Biochemist: The target is a bacterial HPt domain-containing protein: MSDSKKTYTRKPSPPSTNLPLFDPKSLLEIGDQNFVHQMTDQLVQAMEIRLPLLEAAISNQDQSSIQQISHWMKGVLGTCCLYRAAYIAAEINNVASNKNYIPKQSKLYNQLITTWSQTRDIIKDYQKTLGS

The starting minibinder is: SAQALGNQMVRIFHELMAAGAPPRKVRLVLRFIGFFAAIMPPDEARELARQRREQKREFKRRIS

In silico complex, binder last:
Amino acid sequence: MSDSKKTYTRKPSPPSTNLPLFDPKSLLEIGDQNFVHQMTDQLVQAMEIRLPLLEAAISNQDQSSIQQISHWMKGVLGTCCLYRAAYIAAEINNVASNKNYIPKQSKLYNQLITTWSQTRDIIKDYQKTLGS
Amino acid sequence: SAQALGNQMVRIFHELMAAGAPPRKVRLVLRFIGFFAAIMPPDEARELARQRREQKREFKRRIS
């Protein structure tokens, strides 16, 4: 396998807000409705634990914790096809790993919370349709 | 539990590899194993994370 080379030039523009909040199609390729229900339950529980920790890290300007938690969120949200929330987590991570601190981390966190709240509601509504 | 779901994904990985499943589907299953390893407490996740690293190496060998 040829080696993949990362380039950091020509960064693409941020995607628009037309990214889907939640698209269960990819999850259903892996498992049945019961799997999707259980997996999304685990995600919601994990996010409820981590969001207050991210808020605290931002308030304390703890760049290491911001980077770690936002990287985690980018990964888990992307895996669950929650692309809009994953994008915002990635923006927070990018700001945290850059030496150019952007004083809008609180604004990005507020966007994440708003998007996550909408996403969680959609997930919960979808789970109701997965009853037997 | 997250551990039970992770173990289910490990079984699915091996089934897909044995069946010669498309690389896209195998990659997706590996991502979910990583997801469950990431949400578990670290001491519980250690074995699943080890298995995932080994599975990634096996998958890379298959597609190289």
């Amino acid at each position: 396998m040829s080696d993949s080379k990362k380039t950091y030039t020509r960064k693409p523009s941020p995607p628009s807000t037309n990214l889907p909040l939640f698209d269960p199609k990819s999850l259903l390729e892996i498992g049945d409705q019961n799997f999707v229900h259980q997996m999304t339950d685990q995600l919601v529980q994990a996010m409820e634990i981590r969001l207050p920790l991210l808020e605290a890290a931002i308030s304390n300007q703890d760049q290491s914790s911001i980077q770690q938690i936002s990287h985690w969120m980018k990964g888990v949200l992307g895996t669950c096809c929650l692309y809009r929330a994953a994008y915002i987590a990635a923006e927070i991570n990018n700001v945290a790993s850059n030496k150019n601190y952007i004083p809008k981390q609180s604004k990005l966190y507020n966007q994440l919370i708003t998007t996550w709240s909408q996403t969680r509601d959609i997930i919960k509504d979808y789970q109701k349709t997965l009853g037997s | 539990s997250a551990q039970a779901l992770g173990n289910q994904m490990v079984r699915i990985f091996h089934e897909l590899m044995a069946a010669g499943a498309p690389p896209r589907k195998v990659r997706l299953v590996l991502r979910f194993i990583g997801f469950f390893a990431a949400i578990m407490p670290p001491d519980e996740a250690r074995e699943l994370a080890r298995q995932r690293r080994e599975q990634k190496r096996e998958f890379k060998r298959r597609i190289s």

Structural biologist: Every structure and effect here comes from a computed prediction, with nothing measured in a lab.

Biochemist: The first step is A38M, in the binder's second helix, where the alanine's backbone hydrogen-bonds to target W72. Is there any binding benefit?

Structural biologist: No benefit and no harm are predicted. Methionine keeps the hydrogen bond and also lies against target W72 and V76, but that extra contact apparently adds little. The starting design remains the parent sequence.

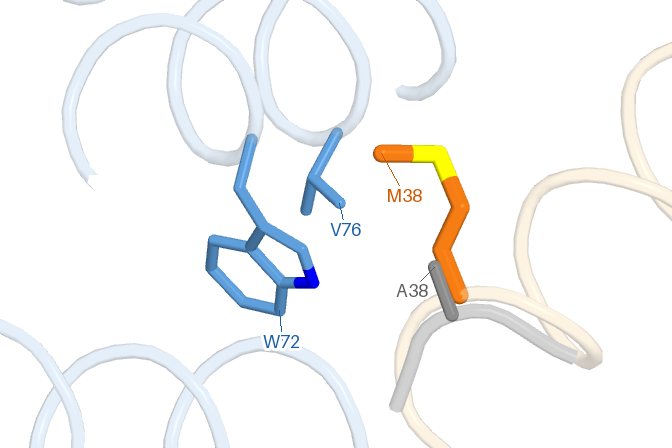
A38M beside target W72 and V76, with the old side chain in gray, the new one in orange and target residues in blue. Throughout, dashed lines are the polar contacts of just the one model drawn; a bond that most other predictions lack is treated as absent in the text.

Biochemist: Would A38I, replacing the same alanine next to target W72, disrupt binding?

Structural biologist: Yes, predicted binding suffers, so alanine stays. Isoleucine retains the hydrogen bond and reaches target W72 and V76, while binder F32 loses touch with target T79. Since methionine is tolerated, the trouble may be shape: isoleucine branches close to the backbone and has less freedom to adjust within a helix.

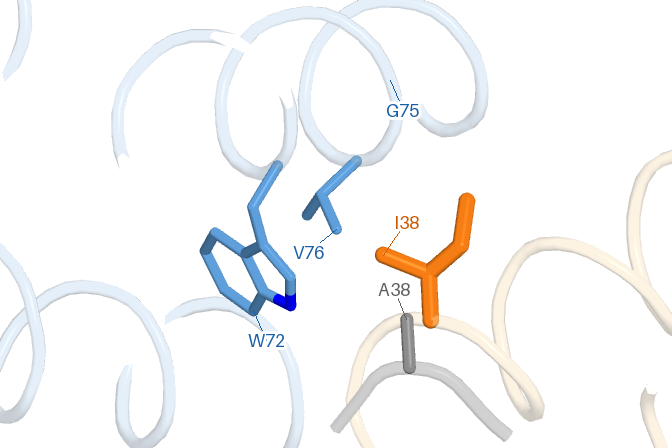
A38I with target W72, G75 and V76.

Biochemist: Binder K25, also in helix 2, only grazes target E29 and I30. Would the K25H variant outcompete the parent sequence?

Structural biologist: Plausibly not; they look evenly matched in the predictions. Histidine settles against target I30 and binder L28 meets target S26, but binder M9 comes away from target I30. Those shifts may offset each other, and lysine is kept.

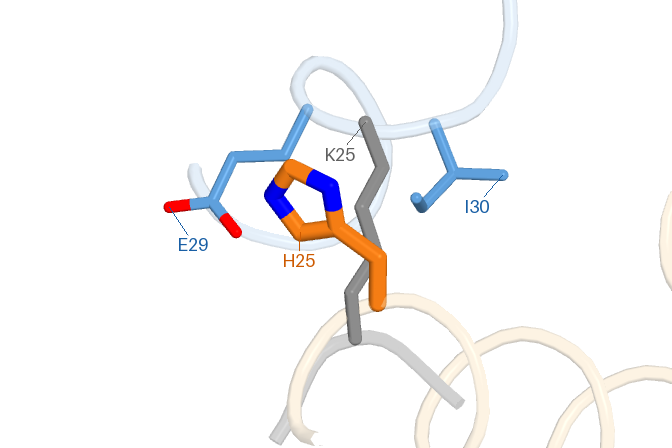
K25H near target E29 and I30.

Biochemist: In helix 1, binder I12 just brushes target I30. Does I12K make this binder stickier?

Structural biologist: Yes, it is predicted to be far stickier, and I12K joins the parent sequence. The lysine itself still only skims target I30, though binder K25 now rests on that residue and binder L28 on target S26. Lysine may suit a partly exposed edge better than isoleucine, and its charge could complement an area that includes target E29. No salt bridge from it appears, however, and the contacts don't explain so large a gain.

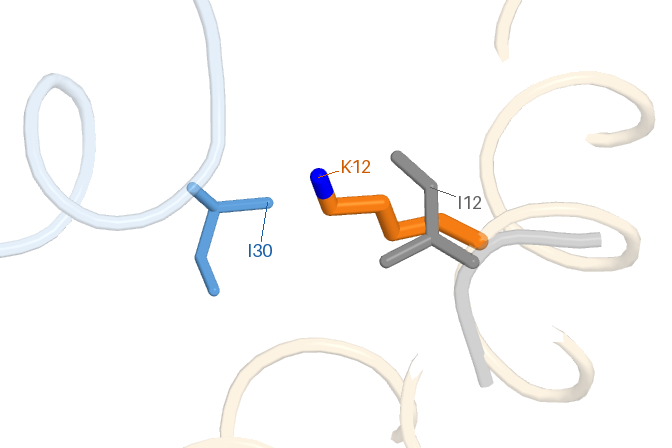
I12K alongside target I30.

Biochemist: Binder Q8, a turn earlier in that helix, makes glancing contact with target F35. Does Q8M help or hurt?

Structural biologist: It hurts predicted binding badly, so glutamine stays. Methionine engages target F35 no more closely, and the contacts offer no clear cause. Possibly it leaves a greasy side chain exposed where a polar one is more comfortable.

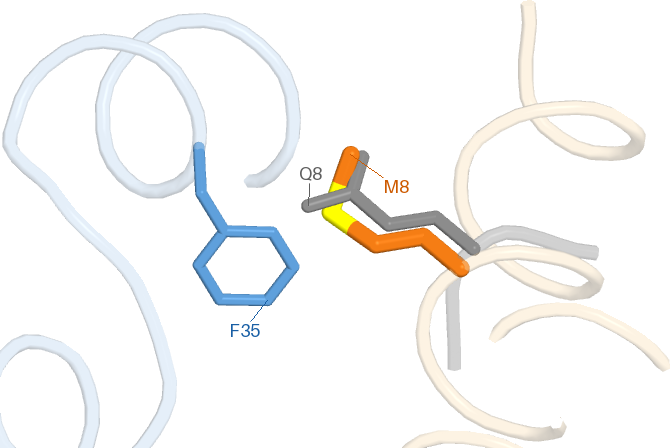
Q8M next to target F35.

Biochemist: Binder I39, in helix 2, sits against target Q42 and A46. Is there any binding benefit from I39Q?

Structural biologist: None. It's a large predicted liability and is dropped. Glutamine hardly reaches either residue. Although binder F32 picks up target C80, binder F35 loses target T79 and C80, and binder L28 loses target S26. I infer that the compact, nonpolar isoleucine helps seat the whole helix, so a polar replacement is felt well beyond its own site.

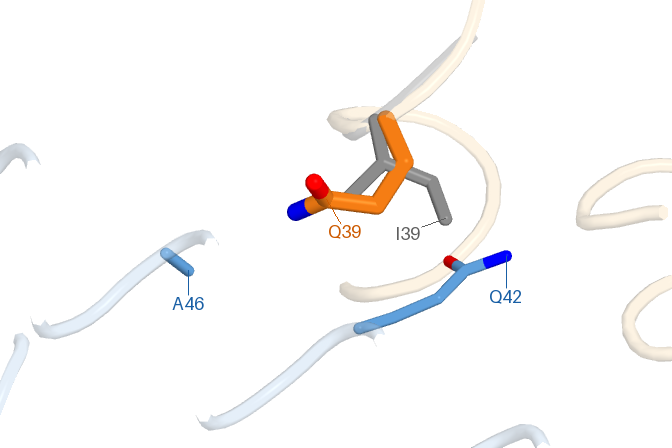
I39Q with target Q42 and A46, the old binder superimposed on the new pose.

Biochemist: Toward the other end of helix 2, binder R24 forms a salt bridge with target E29. Would R24Y disrupt binding?

Structural biologist: No, modelled binding looks undisturbed. Tyrosine hydrogen-bonds to the same glutamate. Either that compensates, or the salt bridge contributes little to begin with, as is common for charge pairs exposed to water. The parent sequence keeps arginine.

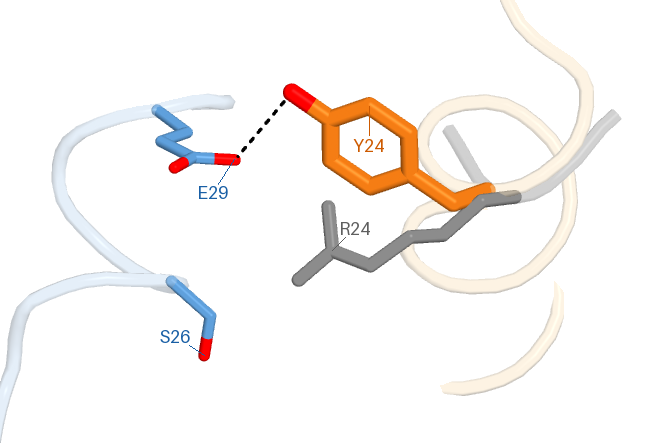
R24Y near target S26 and E29.

Biochemist: Binder R31, in the middle of that helix, hydrogen-bonds to target T79. Would the R31E variant outcompete the parent sequence?

Structural biologist: No, it is expected to lose by a wide margin, so arginine remains. Glutamate gives up the hydrogen bond and scarcely meets target T79. Binder F35 also loses that threonine, while binder F32 trades target F35 for target C80. The shorter reach or the reversed charge may unsettle the neighbouring aromatic rings, but this replacement can't separate those causes.

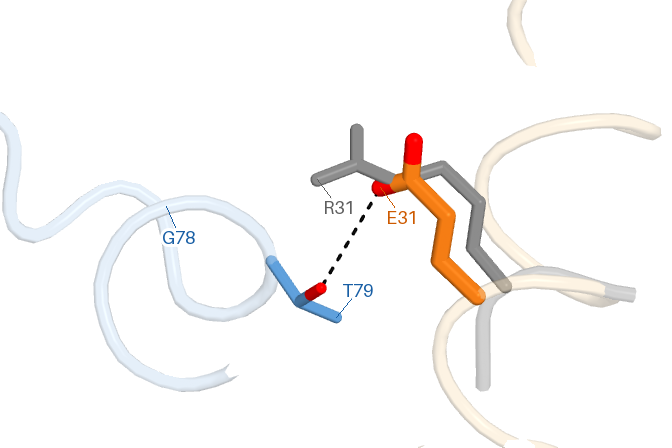
R31E beside target G78 and T79.

Biochemist: Binder F36, in helix 2, presses against target F35 and M39. Does F36R make the binder stickier?

Structural biologist: No, much less sticky in the prediction. Arginine finds no lasting partner on the target, and a new contact between binder L5 and target M39 doesn't make up the loss. The phenyl ring probably shields this hydrophobic patch from water, a job that suits a charged group poorly. Phenylalanine is retained.

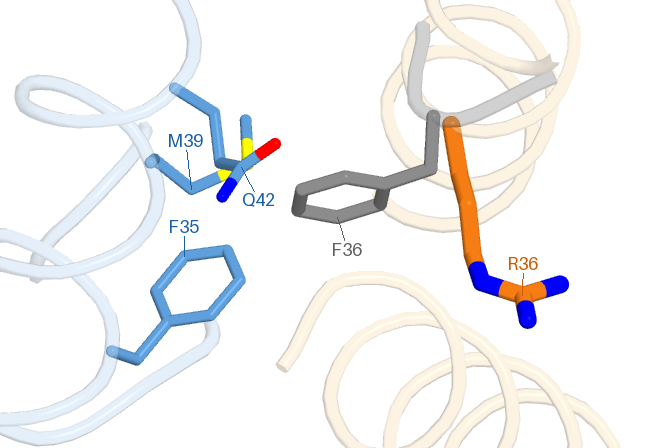
F36R with target F35, M39 and Q42.

Biochemist: Binder A2, at the start of helix 1, lightly touches target Q42. Does A2S help or hurt?

Structural biologist: It hurts computed binding and isn't carried forward. Serine does gain a hydrogen bond to target Q42, so the contacts don't account for the decline. In general, a new hydrogen bond need not pay off, because both partners give up bonds to water to form it.

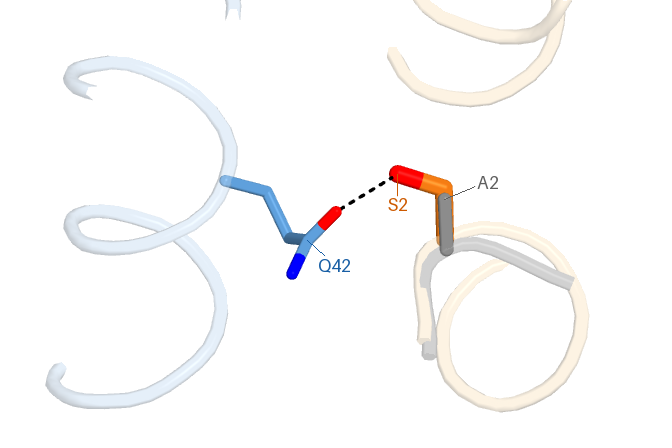
A2S next to target Q42.

Biochemist: Binder F32, in helix 2, spreads across target L27, I30, F35, M39 and T79. Does F32V bring any binding benefit?

Structural biologist: Yes, a predicted benefit, and the parent sequence now carries I12K+F32V. Valine holds on to target I30, F35 and M39 while letting go of target L27 and T79. Binder Q8 closes onto target F35, and binder M9 leaves target I30. Perhaps the ring is somewhat crowded here, and a smaller hydrophobic group lets the helices fit together more comfortably.

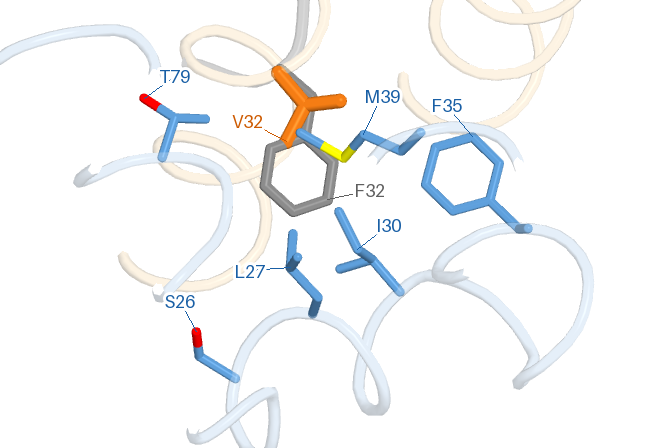
F32V among target S26, L27, I30, F35, M39 and T79.

Biochemist: In this parent sequence, binder R24 still pairs with target E29. Would R24S disrupt binding?

Structural biologist: No, predicted binding is about the same, although serine makes no consistent contact with the target. Together with the tyrosine result, that suggests the salt bridge is dispensable. With nothing gained, arginine stays.

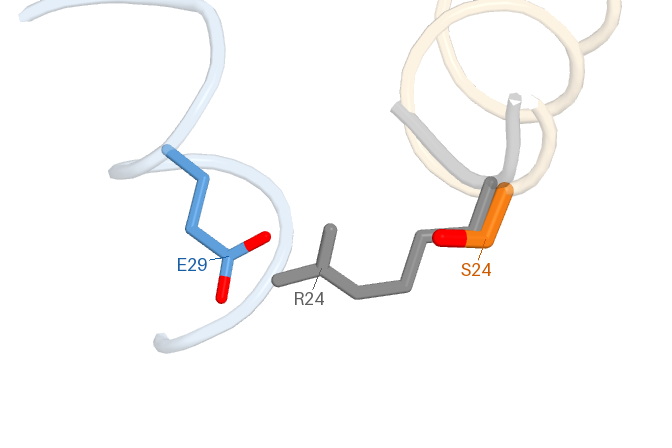
R24S near target E29.

Biochemist: Binder A37 lies in helix 2 but has no regular partner on the target. Would the A37I variant outcompete the parent sequence?

Structural biologist: Plausibly not; the prediction puts them level, and alanine is kept. Isoleucine doesn't engage the target either. This position probably faces away from the interface, where added bulk has nothing to grip.

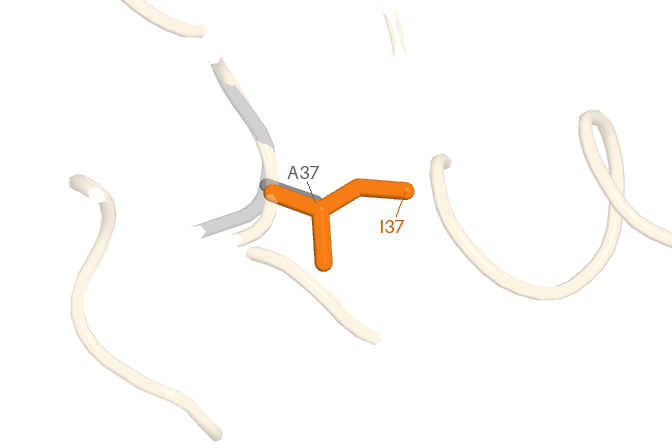
A37I, with no target residue close enough to be drawn.

Biochemist: Binder A49, in helix 3, also stands clear of the target. Does A49K make the binder stickier?

Structural biologist: No, it is modelled as about equally sticky, so the parent sequence is unchanged. The lysine stays out of contact. Simply adding positive charge to the binder seems insufficient, which suggests that the effect of I12K depends on its location.

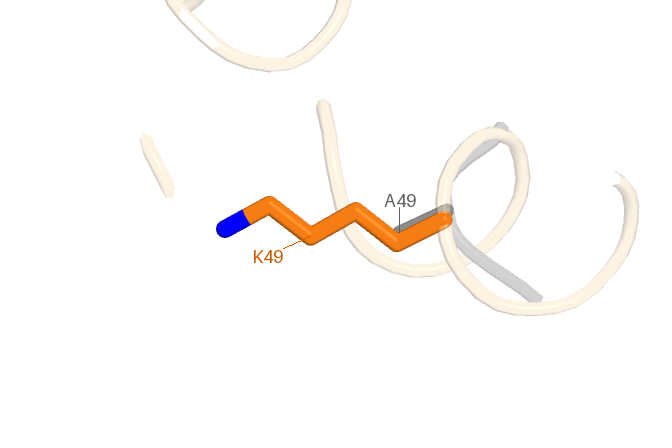
A49K, with no target residue within drawing range.

Biochemist: Back at binder A2, with its faint contact to target Q42, does A2T help or hurt?

Structural biologist: Neither, by the prediction, and alanine remains. Threonine hydrogen-bonds to target Q42 just as serine does, and in neither case is there an advantage. The contacts leave open why threonine is tolerated when serine isn't.

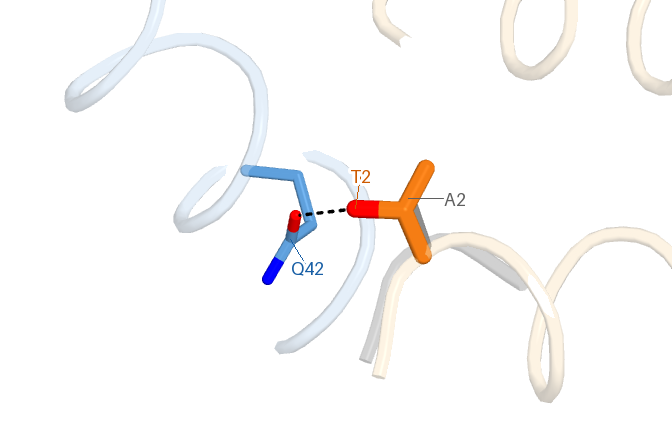
A2T beside target Q42.

Biochemist: Binder K25 leans on target I30 in the current parent sequence. Is there any binding benefit from K25Q?

Structural biologist: No benefit or harm is expected. Glutamine rests on the same isoleucine, presumably through the nonpolar stretch of its side chain, as lysine can. Given that histidine is also tolerated, a positive charge looks unnecessary here. The replacement isn't adopted.

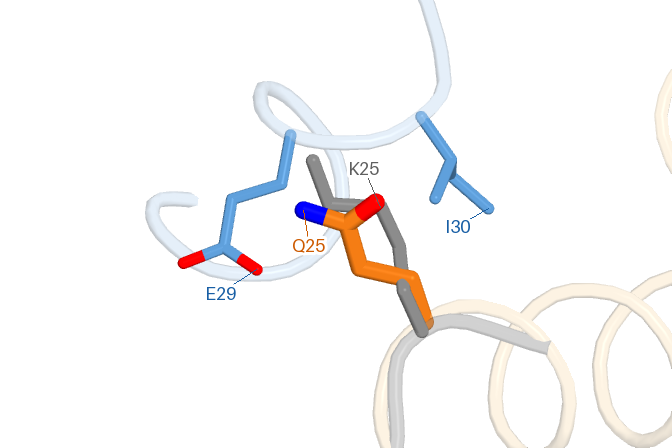
K25Q with target E29 and I30.

Biochemist: Binder L28, in helix 2, nestles against target S26 and I30. Would L28Y disrupt binding?

Structural biologist: No, computed binding looks undisturbed. Tyrosine preserves those contacts, adds target L27 and hydrogen-bonds to the backbone of target T79. Binder M9 regains target I30 and binder V32 reaches target T79, while binder Q8 slips off target F35. The cost of accommodating a larger, more polar group may cancel what it adds, so leucine stays.

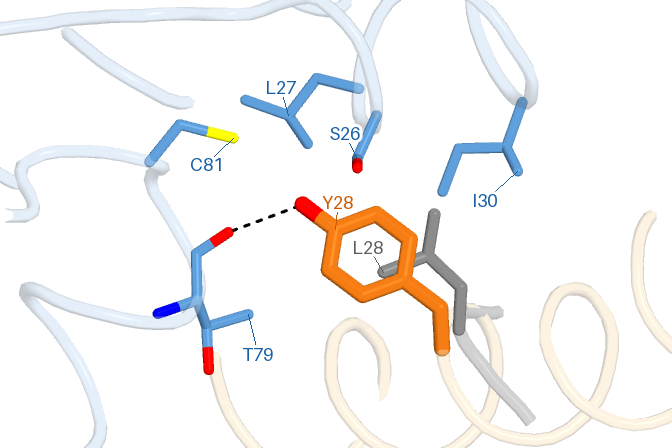
L28Y among target S26, L27, I30, T79 and C81.

Biochemist: Which design ranks highest overall?

Structural biologist: The one carrying I12K+F32V, which has a confidently modelled interface and is predicted to bind far better than the start. Its sequence is: SAQALGNQMVRKFHELMAAGAPPRKVRLVLRVIGFFAAIMPPDEARELARQRREQKREFKRRIS

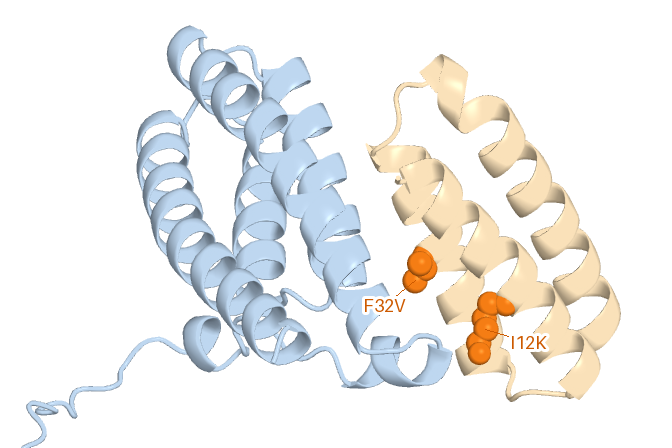
The whole final complex, with the target in pale blue, the binder in pale orange and the side chains changed by I12K+F32V as orange spheres.

Biochemist: So what does this target want from a binder?

Structural biologist: The predictions favor a hydrophobic face on helix 2 laid across the target's helices. Binder V32 and F36 cover target F35 and M39, with valine preferred to phenylalanine at 32 and phenylalanine strongly preferred to arginine at 36. Binder I39 supplies a nonpolar contact with target Q42 and A46 that glutamine can't match. The binder's own F35 spans target M39, L43, V76, T79 and C80 and looks central, though no replacement tests it. Binder A38 offers its backbone to target W72, and alanine is enough there.

Around that face, they favor polar side chains on the binder: K12 by target I30, Q8 by target F35 and R31 by target T79, each resting against its partner in the final model. Binder positions 24, 25 and 28 accept the alternatives tried, as do 37 and 49 outside the interface.

The largest predicted penalties come from methionine at binder position 8, glutamate at 31, arginine at 36 and glutamine at 39, and isoleucine is a much poorer choice than lysine at 12. Isoleucine at 38 and serine at 2 are also best avoided. Across these steps, the predictions reward suitable size and polarity at each site more than extra contacts or hydrogen bonds.